# Editing an antibody Fv against an MmcQ/YjbR family protein

A tyrosine on a short loop marked the site where an antibody Fv was modelled against an MmcQ/YjbR family DNA-binding protein from Bacteroidota. All structures and binding changes described here were computed, not measured.

Target sequence: MTLEDLRQTCISLPHVTEDVKYGTDLCFSIGNKIFCGTRIEGPFRTGIKCEESDFAHLVEREGIVPMPRLSKTFWIRIEKANSLTPAEWKNYLRKSYALVLSTLPLKVRQSLK

Starting design: VH: QITLKESGPTLVKPTQTLTLTCTFSGFLLATTFTLVSWIRQPPGKALEWLASILFINFKKNNPSLKSRLTVTKDTSKNQVVLTMTNMDPVDTATYYCARNELLDDDNVVMAVWGQGTLVTVSS VL: DIQMTQSPSSLSTSVGDRVTITCRASQGILDLLAWYQQKPGKAPKLLIYAASSLLSGVASRFSGSGSGTDFTFTISSLQPEDVATYFCQQNLEMPYTFGQGTKLEIK

Co-folded model of the target and the binder:
Amino acid sequence: MTLEDLRQTCISLPHVTEDVKYGTDLCFSIGNKIFCGTRIEGPFRTGIKCEESDFAHLVEREGIVPMPRLSKTFWIRIEKANSLTPAEWKNYLRKSYALVLSTLPLKVRQSLK
Amino acid sequence: QITLKESGPTLVKPTQTLTLTCTFSGFLLATTFTLVSWIRQPPGKALEWLASILFINFKKNNPSLKSRLTVTKDTSKNQVVLTMTNMDPVDTATYYCARNELLDDDNVVMAVWGQGTLVTVSS
Amino acid sequence: DIQMTQSPSSLSTSVGDRVTITCRASQGILDLLAWYQQKPGKAPKLLIYAASSLLSGVASRFSGSGSGTDFTFTISSLQPEDVATYFCQQNLEMPYTFGQGTKLEIK
């Protein structure tokens, strides 16, 4: 999974916006809420939201840790790109998108259709 | 050791299109993961960010300039190109290119600037 | 867009004096604030990043502080070579925005 592959997976999802934020991260958002952030320069680092069951087993993998301050909402930080297979990357990116979309106010979700 | 140099016309007539080139030395655009930005400064006024481009296909333009801006890269020439359409006298400014540097694990900032090129828009 | 407001717009003081320049962001930007020095006809020179981190090779008389919306740049003892315009830049998000600058002169 290259940075461009990750980017293409994220922006192919409906209504996704992308911006550089926090000085270091390319961030992908739905309804102005980030569902994936990845470091542009320096050591690899990507954050995504998980279902609780996925969080429980993913954080046990080498290169995956609970995201600081966001572990109660089941965000993980992936510090090694090979900690997920390409199929797993696509699966968990799509799941993060769906989870964040479901947290948006109903009015906002309806405006995205 | 890393240097950036802006080049292009210094005088442009109103309504014409400006094309500026930023040429890099001391690193290869093709193999370096860094953000390159165009910034302008009207005489005696604040700096204004115009656009940025990454080694990958991410690009972003300042929304205040809408579709007037195009930023592209030519990795074979180690260059980034800015095109700005429908020039007006208010666009008279010094135009800079700048690139980010990673100063520690978590801080990326516009640390390396070109010398700038003054572009005057007048009839 | 995040607006950056500097104060004062100009300042005239004596060699050896302490100089203080402030920068206020229109919304919280964490510590993602840089300070630049610009001399006439020259490109900006980065002095401070992350609000308080001094770039390697920059004189120790320069310092910065602050987080959130309120930031301060200080020259502890003004030197003749410090005559320049100083400005801040928020680095939280695009569009990147700059303070209007503070022109520093010696009496």
């Amino acid at each position: 999974m290259t940075l461009e592959d990750l980017r293409q997976t994220c922006i192919s999802l409906p209504h996704v916006t992308e911006d550089v934020k926090y000085g270091t991260d390319l961030c992908f958002s739905i309804g102005n809420k980030i569902f994936c952030g990845t470091r542009i320069e320096g050591p690899f680092r990507t954050g995504i939201k998980c279902e609780e069951s996925d969080f429980a087993h993913l954080v046990e993998r080498e290169g995956i840790v609970p995201m600081p301050r966001l572990s109660k909402t089941f965000w993980i930080r992936i510090e090694k790109a090979n900690s997920l297979t390409p199929a797993e990357w696509k699966n968990y990116l799509r799941k993060s998108y769906a989870l964040v979309l479901s947290t948006l106010p109903l009015k906002v979700r309806q405006s995205l259709k | 050791q890393i240097t950036l140099k802006e080049s292009g016309p210094t005088l442009v007539k109103p309504t014409q299109t400006l094309t500026l080139t930023c040429t890099f030395s001391g690193f290869l655009l093709a193999t370096t993961f860094t953000l390159v930005s165009w910034i302008r400064q009207p005489p005696g006024k604040a700096l204004e960010w115009l656009a940025s481009i990454l080694f990958i296909n991410f690009k972003k333009n300042n929304p205040s300039l809408k579709s007037r801006l195009t930023v592209t890269k030519d990795t074979s020439k180690n260059q980034v190109v800015l095109t700005m359409t429908n020039m007006d006298p208010v666009d008279t400014a010094t135009y800079y290119c700048a690139r980010n540097e990673l100063l520690d694990d978590d801080n990326v900032v516009m640390a390396v600037w070109g010398q700038g090129t003054l572009v005057t828009v007048s009839s | 867009d995040i607006q950056m407001t500097q104060s004062p717009s100009s300042l005239s003081t004596s060699v050896g004096d302490r100089v203080t320049i402030t920068c206020r962001a229109s919304q919280g930007i964490l510590d993602l604030l840089a300070w630049y020095q610009q001399k006439p006809g020259k490109a900006p020179k980065l002095l401070i990043y992350a609000a308080s981190s001094l770039l390697s090779g920059v004189a120790s008389r320069f310092s910065g502080s602050g987080s959130g919306t309120d930031f301060t740049f200080t020259i502890s003892s003004l030197q003749p070579e410090d005559v320049a315009t100083y400005f801040c830049q928020q680095n939280l998000e695009m569009p990147y925005t700059f303070g209007q600058g503070t022109k520093l002169e010696i009496k």

Numbering is sequential along each chain, rather than by an antibody scheme. Binder residues are labelled VH or VL, and unlabelled residues belong to the target.

At the start, VL lay against Val20 to Gly23, including that tyrosine, Tyr22. CDR-H2 spanned helical Leu3 and Glu4 and the strand around Asp19, while CDR-H1 and CDR-H3 met the loop at Glu41. Each step was compared with the working design, the best variant up to that point.

## Step 1: VH F55H + VL L30M

VH Phe55 had no steady target contact, and VL Leu30, in CDR-L1, only grazed Tyr22. With histidine and methionine in their places, predicted binding came out stronger, and both edits were kept.

VH His55 brushed Leu3 and Ile40, while VL Met30 packed against Tyr22. The longer, flexible methionine may have reached the ring more easily, but neither edit was tested alone.

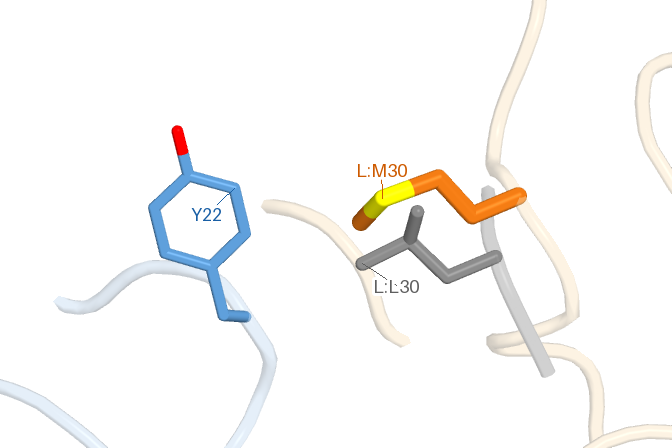
VL L30M beside Tyr22, with the old side chain gray, the new one orange and the target blue. In every panel, a dashed line is a polar contact in that particular model; the text follows the consensus of the predictions, so the two can differ.

## Step 2: VH N57V + VH L102S

VH Asn57 hydrogen-bonded to Glu4, and VH Leu102, in CDR-H3, rested on Glu41. As I read the prediction, changing them to valine and serine was a large loss for binding.

The variant could not be placed reliably. Losing a hydrogen-bonding amide, a nonpolar contact or both could have been responsible.

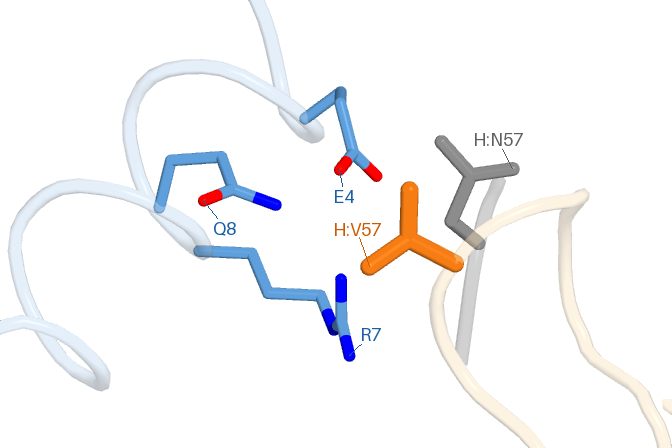
VH N57V, laid onto the earlier design's pose, near Glu4, Arg7 and Gln8.

## Step 3: VH N100F

VH Asn100, in CDR-H3, lightly touched Glu41. Put simply, phenylalanine here was predicted to make the binder stick less tightly.

The ring lay against Gly23 and Thr24, and new packing appeared elsewhere, but VH Ile56 left Leu3 and Glu4, and VH Asn57 lost its backbone hydrogen bond. The bulk probably shifted CDR-H2 away from the helix.

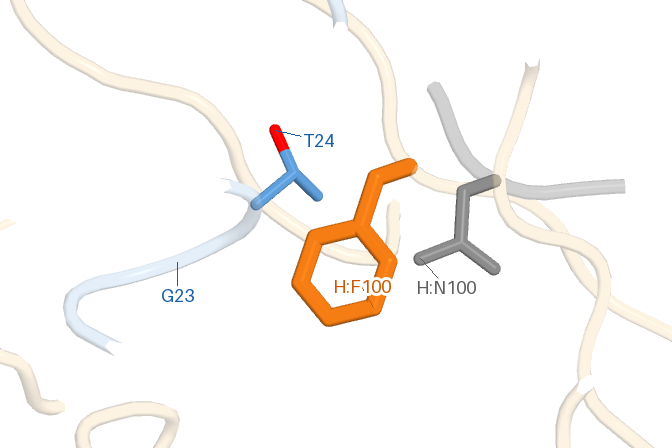
VH N100F beside Gly23 and Thr24.

## Step 4: VH L54I

VH Leu54, in CDR-H2, packed against Ile40. With isoleucine, computed binding came out far weaker than for the working design.

The Ile40 contact survived and VH Ile56 reached Arg7, but VH Asn57 lost its hold on Glu4. Branching nearer the backbone may have displaced the loop, although the contacts did not fully explain so large a loss.

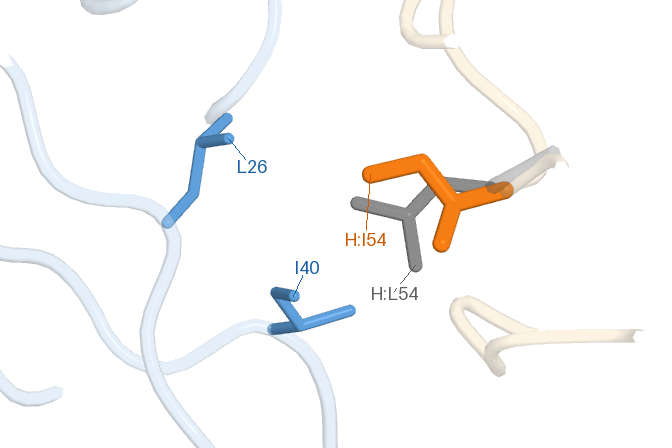
VH L54I with Leu26 and Ile40.

## Step 5: VH N57D + VH F58L

VH Asn57 engaged Glu4, while VH Phe58 covered Glu18, Asp19, Val20 and Leu26. I took the change to aspartate and leucine as a large predicted loss.

VH Asp57 merely skimmed Arg7, VH Leu58 packed only against Glu18, and VH Ile56 left Leu3. Repulsion between the new carboxylate and Glu4 was a plausible cause, though this step could not separate the edits.

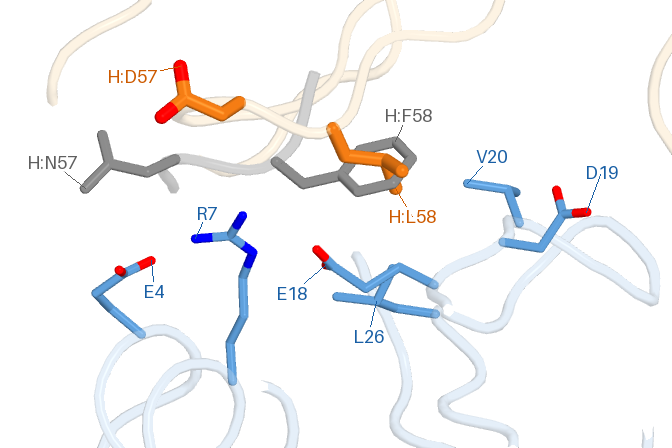
VH N57D + VH F58L among Glu4, Arg7, Glu18, Asp19, Val20 and Leu26.

## Step 6: VH F58Q

Glutamine replaced the VH Phe58 ring that lay across Glu18 to Val20 and Leu26. In short, the binder was expected to stick far less tightly.

No dependable arrangement of the complex emerged. A polar amide was probably a poor cover for nonpolar Val20 and Leu26.

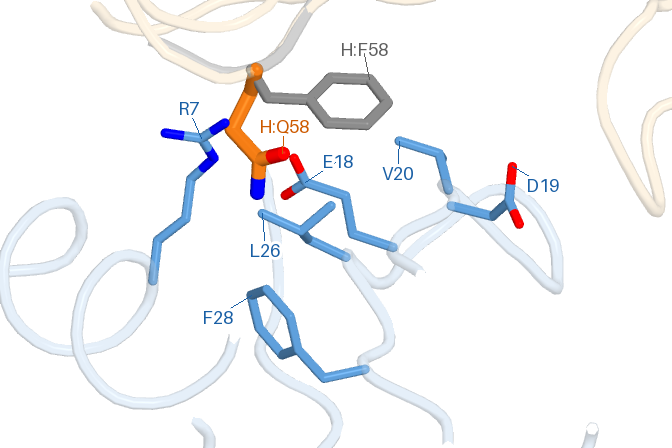
VH F58Q, laid onto the earlier design's pose, with Arg7, Glu18 to Val20, Leu26 and Phe28.

## Step 7: VH V108A

VH Val108, in CDR-H3, sat against Thr24. With alanine, modelled binding came out stronger, and the edit joined the working design.

VH Ala108 only grazed Gly23 and Thr24. Less bulk may have let this part of the target settle more comfortably, a reminder that close contact can also mean crowding.

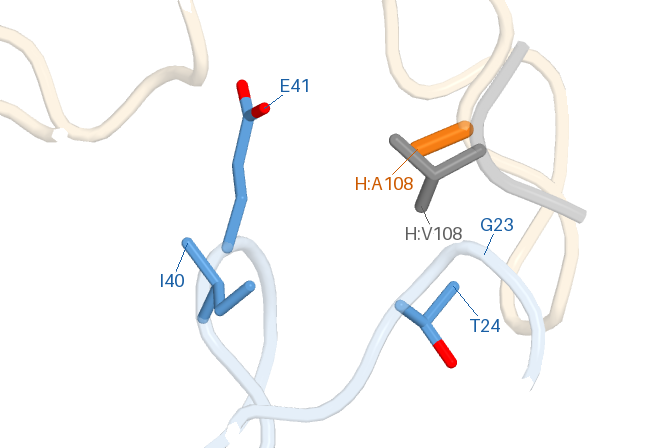
VH V108A near Gly23, Thr24, Ile40 and Glu41.

## Step 8: VL L32Y

VL Leu32, in CDR-L1, leaned on Tyr22. To my eye, tyrosine here was a non-event for predicted binding, so leucine stayed.

VL Tyr32 packed against both Tyr22 and Gly23, but VL Glu93 lost its salt bridge to Lys21. The two effects may have cancelled.

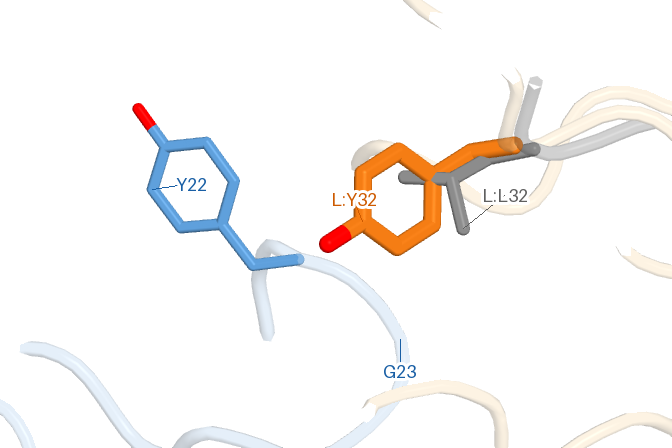
VL L32Y beside Tyr22 and Gly23.

## Step 9: VH D105S + VL E93D

VH Asp105, in CDR-H3, brushed Thr24 and Arg39, and VL Glu93, in CDR-L3, paired with Lys21. Put plainly, serine and aspartate in their places made the modelled binder hold less tightly.

VH Ser105 formed a backbone hydrogen bond to Arg39. VL Asp93 kept the salt bridge but sat close to the like charge of Asp19. That repulsion may have contributed, though the edits were not separated.

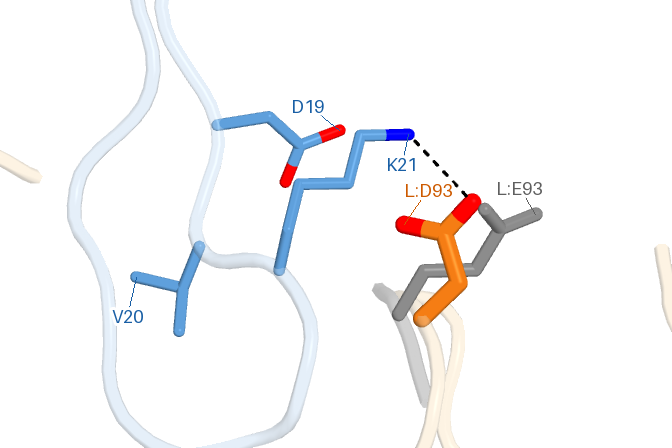
VL E93D with Asp19, Val20 and Lys21.

## Step 10: VH D106W

VH Asp106, in CDR-H3, formed a salt bridge with Arg45. With tryptophan, predicted binding came out about equal to the working design, which was retained.

The indole packed against Arg45. Aromatic rings can lie favorably against arginine, which perhaps compensated for the lost charge pair.

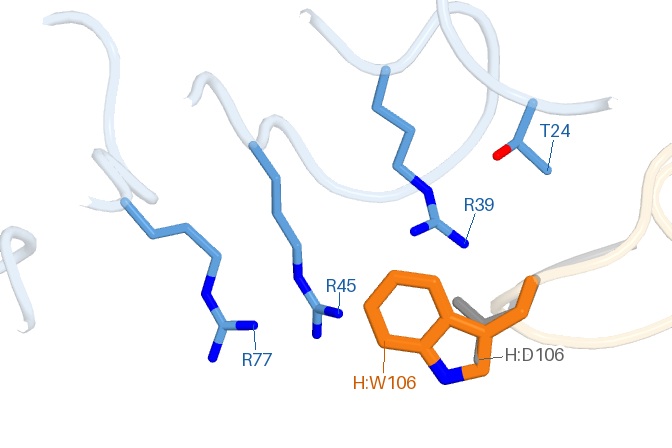
VH D106W near Thr24, Arg39, Arg45 and Arg77.

## Step 11: VH D106T

Threonine next replaced VH Asp106, the partner of Arg45. As I saw it, the edit made no real difference to computed binding, and it was not kept.

VH Thr106 made only glancing contact with Tyr22, Thr24, Arg39 and Arg45. Since such different side chains fared alike, the simpler inference was that the salt bridge added little.

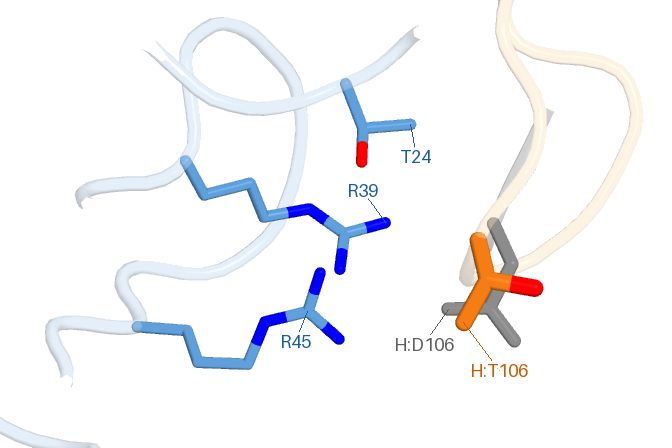
VH D106T near Thr24, Arg39 and Arg45.

## Step 12: VL M94Y

VL Met94, in CDR-L3, rested on Val20. Simply put, tyrosine here was predicted to loosen the binder's grip greatly.

The variant's position on the target was uncertain. A rigid ring may not have fitted where methionine could bend.

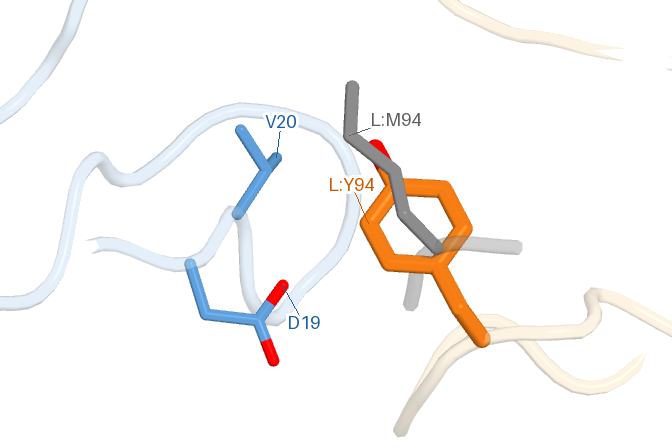
VL M94Y beside Asp19 and Val20.

## Step 13: VH F58L

VH Phe58, covering Glu18 to Val20 and Leu26, became leucine, this time alone. Predicted binding came out about level with the working design, and phenylalanine stayed.

VH Leu58 still packed against Glu18 and Leu26, so a smaller nonpolar group apparently sufficed. This cast suspicion on VH N57D in step 5, although the working design had since changed. VH Asn57 also lost its Glu4 contacts here, suggesting that their loss alone could not explain the earlier declines.

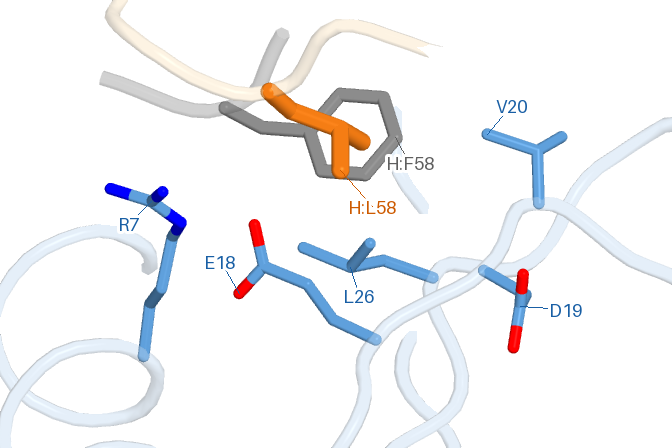
VH F58L with Arg7, Glu18, Asp19, Val20 and Leu26.

## Step 14: VH F33P

VH Phe33, in CDR-H1, skimmed Ile40 and Glu41. The way I saw it, proline here was a gain for predicted binding, and it was carried forward.

VH Pro33 touched the same residues just as lightly, so the contacts offered no explanation. Proline restricts the backbone and may have steadied the loop.

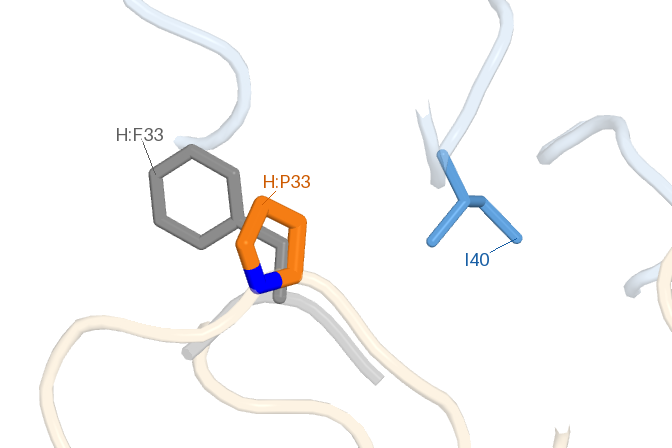
VH F33P beside Ile40.

## Step 15: VH N100Y + VL L32M

VH Asn100 now grazed Gly23 and Glu41, and VL Leu32 lay against Tyr22. In plain terms, changing them to tyrosine and methionine was predicted to make the binder stick far less tightly.

VL Met32 still met Tyr22 and VH Tyr100 brushed Gly23, but hydrogen bonds vanished between VH Thr34 and Glu41, VH Lys60 and Glu18, and VL Asn91 and Gly23. As in step 3, a ring at VH position 100 may have shifted the interface, though the VL edit could have contributed.

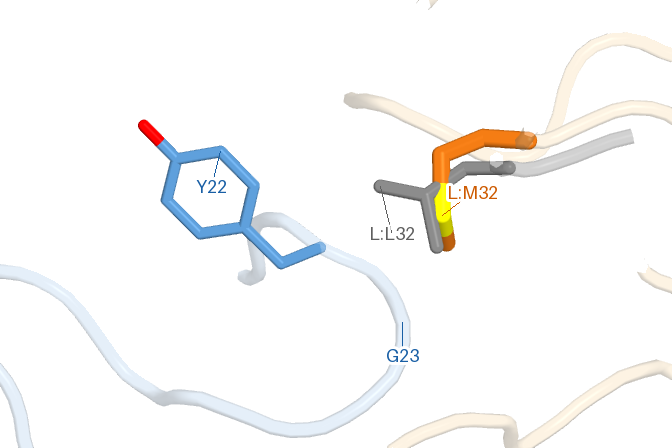
VL L32M beside Tyr22 and Gly23.

## Step 16: VH F58R

Arginine replaced VH Phe58 over Glu18, Asp19, Val20 and Leu26. Computed binding came out far weaker than for the working design.

No trustworthy complex was obtained. Despite the nearby acids, this spot seemed to need a nonpolar group, consistent with the glutamine and leucine results.

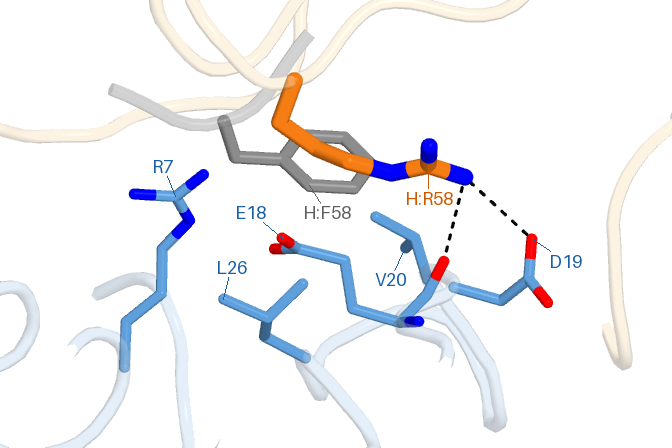
VH F58R with Arg7, Glu18, Asp19, Val20 and Leu26.

## The resulting design

The best variant carried VH F33P + VH F55H + VH V108A + VL L30M. Its predicted binding was far stronger than the starting design's, and its interface was modelled with confidence.

Final design: VH: QITLKESGPTLVKPTQTLTLTCTFSGFLLATTPTLVSWIRQPPGKALEWLASILHINFKKNNPSLKSRLTVTKDTSKNQVVLTMTNMDPVDTATYYCARNELLDDDNAVMAVWGQGTLVTVSS VL: DIQMTQSPSSLSTSVGDRVTITCRASQGIMDLLAWYQQKPGKAPKLLIYAASSLLSGVASRFSGSGSGTDFTFTISSLQPEDVATYFCQQNLEMPYTFGQGTKLEIK

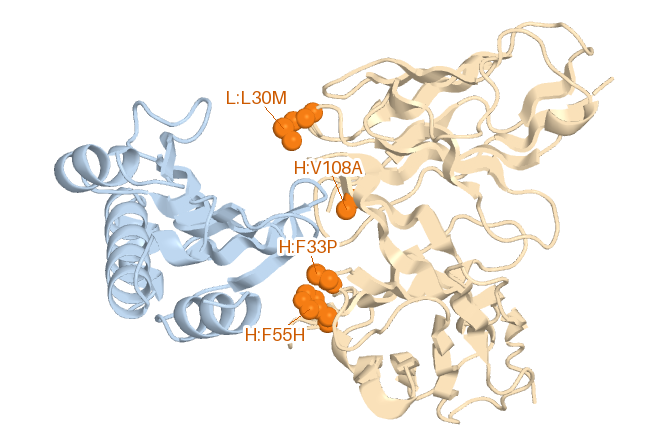
The whole final complex, with the target pale blue, the binder pale orange and side chains that differ from the start as orange spheres.

## What this target wants from a binder

The predictions favored nonpolar packing: VL Met30, VL Leu32 and VL Leu92 around Tyr22, VL Met94 on Val20, VH Leu54 on Ile40, VH Ile56 on the helix, and phenylalanine or leucine at VH position 58. Polar contacts completed the modelled interface. VH Thr34 hydrogen-bonded to Glu41, VH Asn57 to Glu4, and the CDR-L3 backbone to Tyr22 and Gly23, while VH Lys60 paired with Asp19 and VL Glu93 with Lys21.

They also favored a small side chain at VH position 108 and proline at VH position 33, whereas VH position 106 was permissive. They argued against aromatic bulk at VH position 100 or VL position 94, isoleucine at VH position 54, and polar or charged groups at VH position 58. More tentatively, since the evidence came from paired edits, they disfavored bringing a carboxylate close to Glu4 or Asp19.